Side-chain swaps in a minibinder against a MarR family regulator

The target was a MarR family EPS-associated transcriptional regulator from Sphaerotilaceae, possibly one domain of the full protein.

Target sequence: MNRLTHLQAGASDELELAAMRQVSAEPVGSQRELAARLGISVGKTNFLLQALLRKGLVKVENFRRSDHKIGYLYLLTPSGIAEKARLTRAFIARKEADYAHLHQQIAALKAELARGPASTGDSADAVPPHAP

Starting binder sequence: SAEDIEPFITSLEPEINDLEEEGEEGEGISKEDYEFFKKQAEEKEKILIEAIKNATDEEEKKKYEKALKKLKELMEELKEIFEEQQ

All structures and binding effects described here were computed predictions, not measurements.

The first variant combined E3D, E15G and D33V. In the binder's first helix, E3 lay against target R54, while E15 hydrogen-bonded to the backbone of target Q31 and formed a salt bridge with R32. D33, in the second helix, touched target V42 and hydrogen-bonded to the G43 backbone. The predicted effect was strongly negative, and no reliable binding arrangement emerged. Lost polar contacts or a helix loosened by glycine could have contributed, but the swaps were not separated.

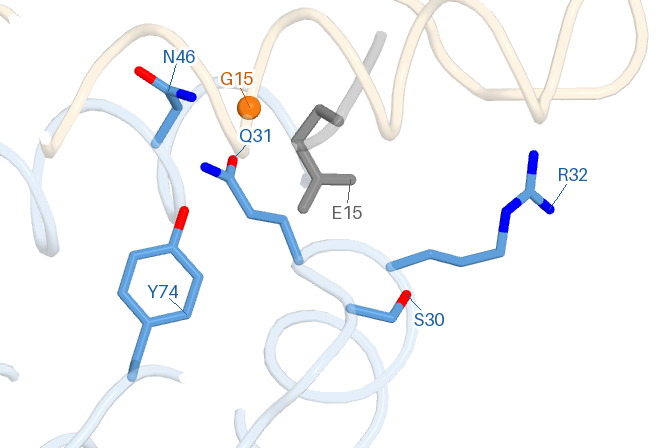
E15G beside target Q31, R32 and N46, with the old side chain gray, the new one orange and target residues blue. Throughout, dashed lines are the polar contacts of just the one model drawn; the text counts only contacts that most of the models share.

F8S changed a first-helix residue of the starting binder that rested on target Q50. This swap was predicted to impair binding severely, leaving the complex poorly defined. Serine is too small and polar to replace a phenyl ring, so it probably removed packing that supported the interface or the binder's own fold.

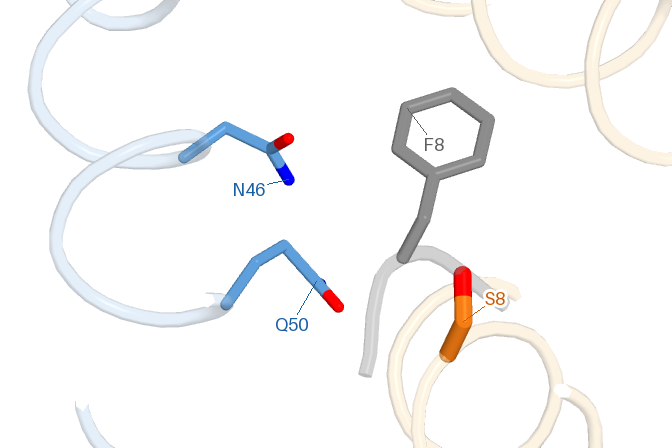
F8S near target N46 and Q50.

E15F was tried next on the starting design, exchanging the glutamate that engaged target Q31 and R32 for an aromatic residue. The variant came out ahead in the prediction and became the best design so far. F15 packed against target Q31 and V42. Elsewhere, binder D18 took up a hydrogen bond to the Q31 backbone, E27 paired with target R32, and Q40 hydrogen-bonded to target Q50, although D33 and F36 lost some packing. The ring apparently added nonpolar coverage while other residues assumed the glutamate's polar roles.

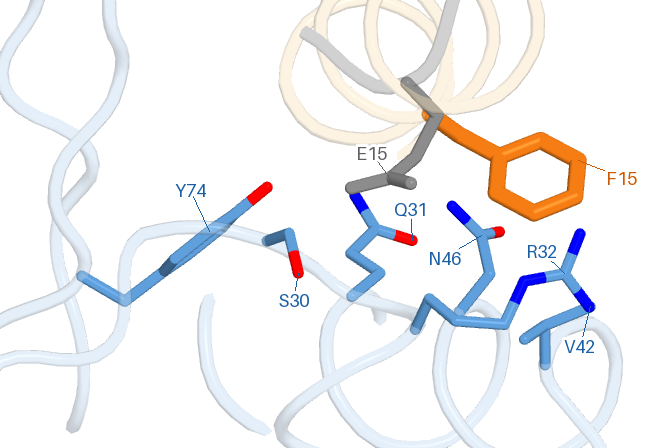
E15F among target Q31, R32, V42 and N46.

G28W, D33T and Q40A were added together to the E15F design. The binder's loop residue G28 made a backbone hydrogen bond to target R32, D33 bonded to and packed on target G43, and second-helix Q40 bonded to target Q50. The variant fell far behind in the prediction, with no dependable placement on the target. Each swap disturbed a hydrogen-bonding residue, and tryptophan may also have strained the loop, so no single cause could be assigned.

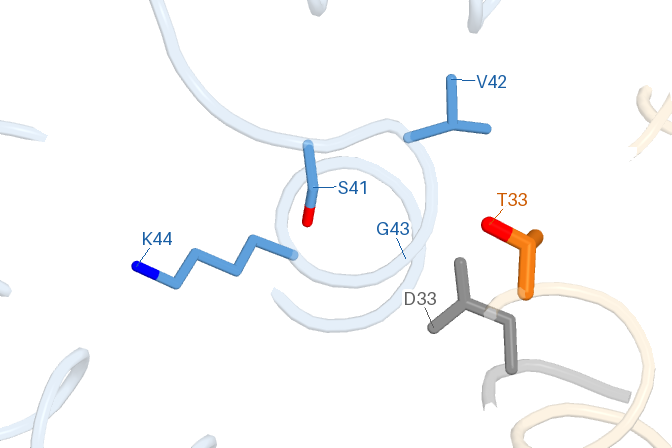
D33T next to target S41, V42, G43 and K44.

P7A replaced a proline in the binder's first helix that contacted target Q50, L53 and R54. Predicted binding was essentially unchanged, and the swap was not kept. Alanine reached the same residues, and binder D4 gained packing against target R54. A small side chain seemed sufficient here.

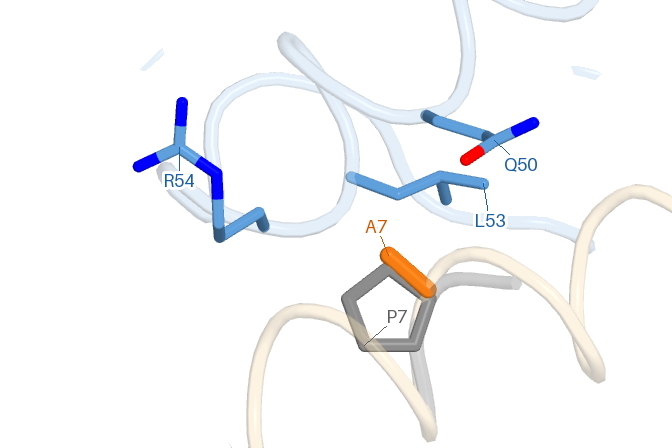
P7A facing target Q50, L53 and R54.

P7A was then combined with E27P and F37V. Besides the P7 contacts with target Q50, L53 and R54, this involved the binder's loop residue E27, which packed and formed a salt bridge with target R32, and second-helix F37, which touched target N46. The predicted effect was positive, and all three swaps joined E15F in the best design so far.

A7 retained target Q50 and R54, P27 rested on R32, and V37 made no consistent target contact. Binder F15 now reached target N46 and F36 regained G43, while E3 left R54. Because P7A alone had been neutral, the gain probably required one or both of the other swaps. Proline may have stiffened the loop, or the smaller valine may have let F15 settle against N46.

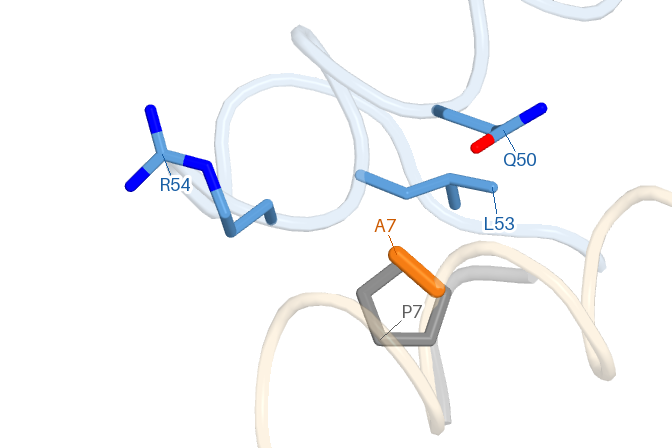
P7A, from the three-swap variant, alongside target Q50, L53 and R54.

Q40Y enlarged a binder residue that packed on target F47 and hydrogen-bonded to Q50. It was predicted to impair binding and was dropped. Tyrosine preserved both interactions and added packing on Q50, as did binder S11, but A7 lost target Q50 and F36 lost G43. The bulkier ring may have shifted its neighbors enough to outweigh the added contact.

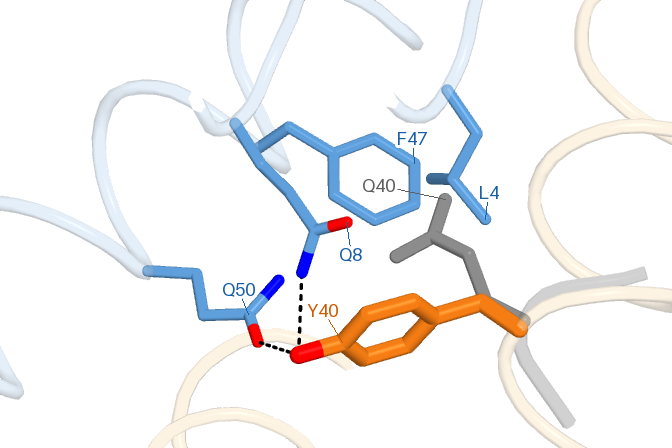
Q40Y with target F47 and Q50, and target L4 and Q8 also drawn.

F15V shortened the binder side chain that spanned target Q31, V42 and N46. The predicted effect was strongly negative, and the binder could not be placed with confidence. Valine is hydrophobic, but its short, beta-branched side chain probably could not reach across this patch, and it is less favorable in a helix.

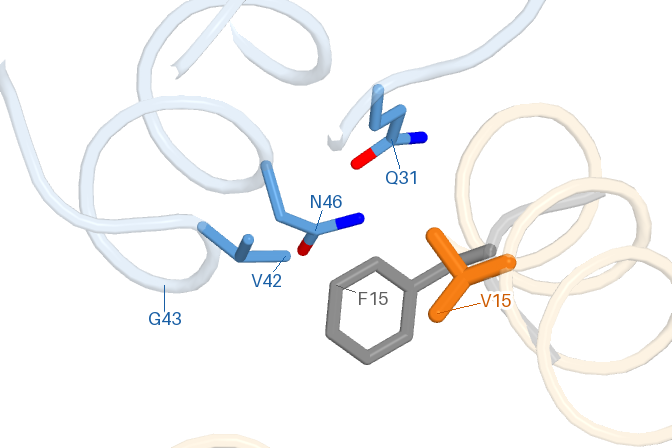
F15V by target Q31, V42, G43 and N46.

D33I altered the binder aspartate that, in the best design so far, hydrogen-bonded to target S41 and the G43 backbone and packed on G43. Binding was predicted to suffer greatly, with no convincing complex. Target S41 to G43 lie at the start of a helix, where exposed backbone amides suit a carboxylate. Isoleucine could not accept those hydrogen bonds, a likely explanation that also fitted the earlier variants containing D33V and D33T.

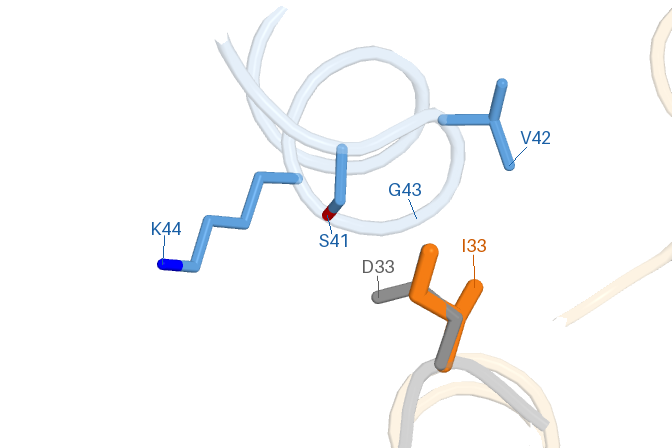
D33I laid onto the earlier design's pose, near target S41, V42, G43 and K44.

Another variant carried F8L, F15N and D33E. Binder F8 had touched target Q50, F15 had covered Q31, V42 and N46, and D33 had bonded to S41 and G43. It came out far behind in the prediction and lacked a well-defined bound position. All three sites had already proved sensitive. The short, polar asparagine was a plausible liability, but its share could not be distinguished from the others.

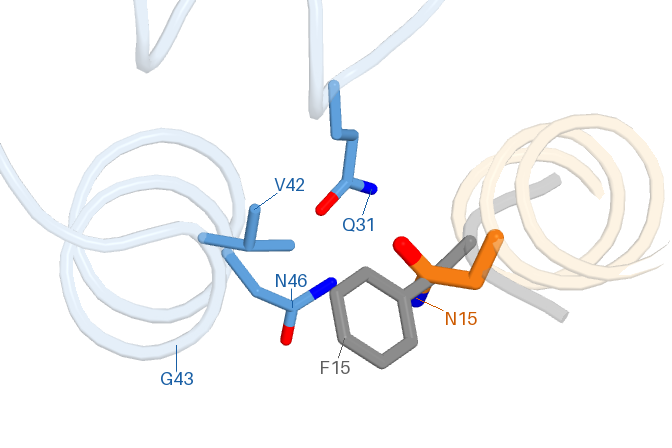
F15N close to target Q31, V42, G43 and N46.

S11L, N17K and P27E were tested together. In the binder's first helix, S11 made backbone hydrogen bonds to target Q31 and N46 and a side-chain bond to N46, and N17 lay on target Y72. P27 rested on target R32. The predicted effect was neutral, and the swaps were not retained. L11 kept the backbone bonds and exchanged the side-chain bond for packing on target L49, Q50, L53 and Y74. K17 stayed on Y72, E27 restored the R32 salt bridge, and binder F15 gained target G43. The added contacts did not explain the flat result, though gains and losses may have canceled.

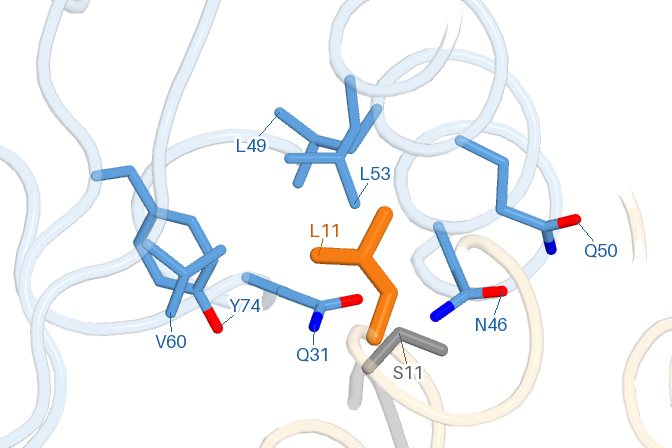
S11L surrounded by target N46, L49, Q50, L53 and Y74.

P14A, D18E and F36M changed residues in both binder helices. P14 had packed on target Y72 and Y74, D18 had touched S30 and bonded to the Q31 backbone, and F36 had covered G43 and F47. The combination was predicted to impair binding substantially. A14 lost target Y74 and M36 lost F47, while binder T10 left target L53 and F15 left N46. E18 added hydrogen bonds to target S30 and the R32 backbone, and binder S11 added one to Q31. These polar gains apparently did not offset the reduced packing, particularly against the target's aromatic rings.

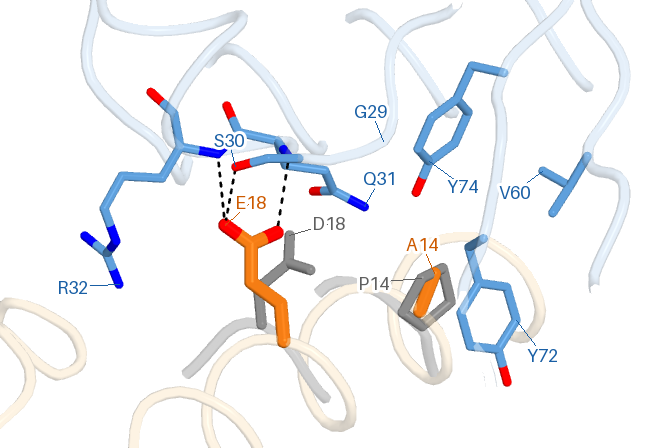
D18E and P14A with target S30, Q31, R32, Y72 and Y74.

D4E lengthened a first-helix acid of the binder that packed against target R54 and formed a salt bridge with it. The variant came out about level in the prediction and was not adopted. E4 kept the packing without the salt bridge, suggesting that this ion pair at the interface edge contributed little.

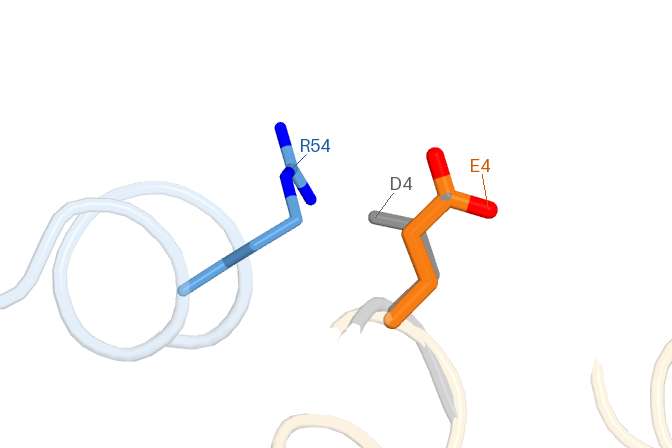
D4E opposite target R54.

T10I, N17K and D18E all lay along the binder's first helix. T10 had contacted target L53 and V60, N17 had touched Y72, and D18 had engaged S30 and the Q31 backbone. Predicted binding hardly moved, so the best design so far stood. I10 kept only L53, K17 remained on Y72, and E18 preserved the aspartate's contacts while adding a hydrogen bond to target Y74. Binder E22 gained packing on target R32, and F36 lost G43. The tolerance of D18E here pointed to P14A, F36M or both as the likelier source of the earlier decline.

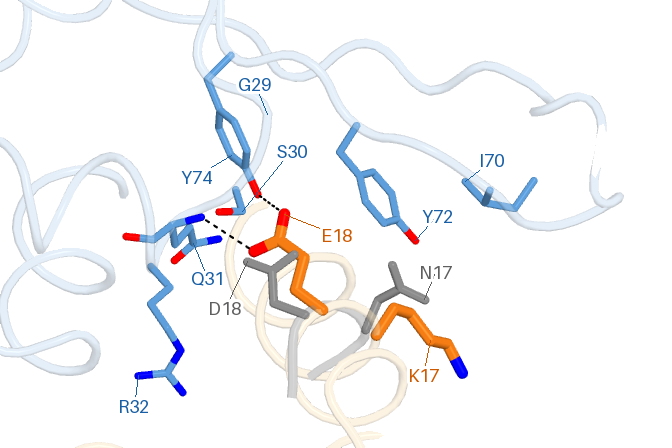
D18E and N17K near target S30, Q31, Y72 and Y74.

F15P put proline in place of the binder ring that contacted target Q31, V42 and N46. The predicted effect was sharply negative, with no trustworthy bound arrangement. Proline offered little reach, lacked a backbone amide hydrogen and directly followed binder P14, so it probably distorted the helix as well as removing packing.

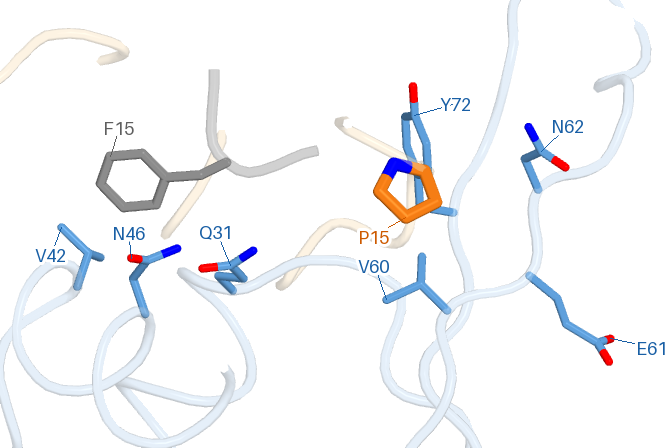
F15P laid onto the earlier design's pose, with target Q31, V42, N46 and Y72.

F15L replaced the same ring on target Q31, V42 and N46 with a large aliphatic side chain. This left predicted binding about the same, and phenylalanine was retained. L15 held Q31 and N46 but not V42, and binder F36 lost target G43. Set against valine, the result suggested that reach and helix compatibility mattered more than aromaticity.

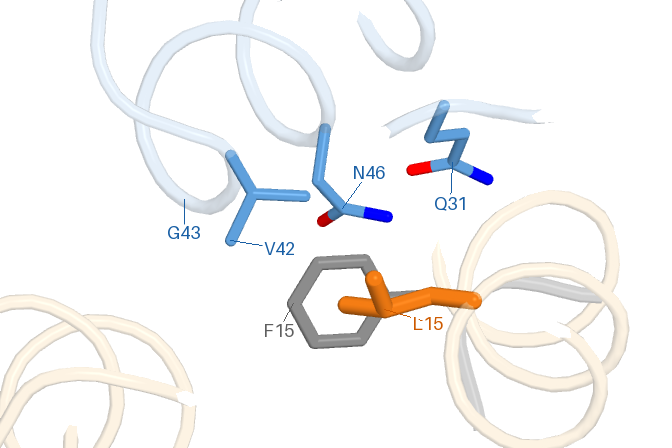
F15L beside target Q31, V42, G43 and N46.

F15M, E21S and D33E were introduced together. Binder F15 had packed on target Q31, V42 and N46, first-helix E21 had formed a salt bridge with target R65, and D33 had bonded to S41 and G43. The variant came out behind in the prediction and was set aside. M15 contacted Q31 and N46, S21 had no lasting partner, and E33 kept G43 but lost S41. Binder S11 also lost its backbone bond to target N46, and F36 lost G43. Since M15 touched the same residues as the tolerated leucine, the missing polar contacts were plausible causes, although none was isolated.

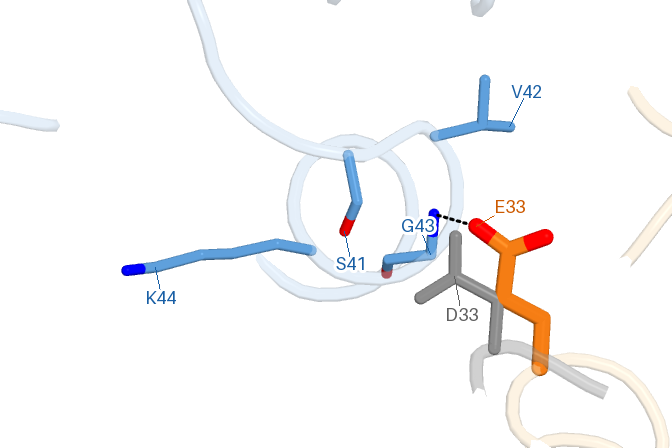
D33E next to target S41, V42, G43 and K44.

The best design overall carried P7A, E15F, E27P and F37V. It came out far ahead of the starting binder in the prediction, with a confidently modelled interface.

Final binder sequence: SAEDIEAFITSLEPFINDLEEEGEEGPGISKEDYEFVKKQAEEKEKILIEAIKNATDEEEKKKYEKALKKLKELMEELKEIFEEQQ

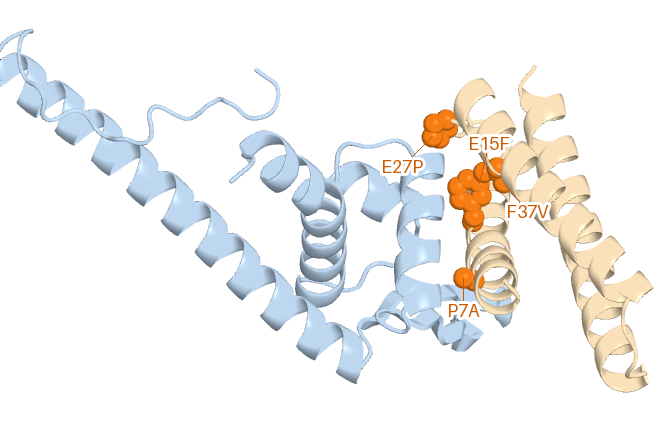
The final complex, with the target pale blue, the binder pale orange and side chains that differ from the start as orange spheres.

For this target, the predictions favored a large hydrophobic residue at binder position 15, phenylalanine or leucine, against target Q31 and N46. They also favored F8 against target Q50 and a short acid, D33, at target S41 and G43. Glutamine was preferred to tyrosine at binder position 40, beside target F47 and Q50. Evidence from combined swaps less directly supported P14 on target Y72 and Y74, F36 on F47, E21 near R65, and the grouping of A7, P27 and V37. Binder positions 4 and 7 accepted modest changes, as did 10, 11, 17 and 18 in combinations.

The swaps most clearly disfavored in the predictions were valine or proline at binder position 15, serine at 8 and isoleucine at 33. Extra contacts elsewhere did not reliably improve predicted binding, especially when they came at the expense of existing packing.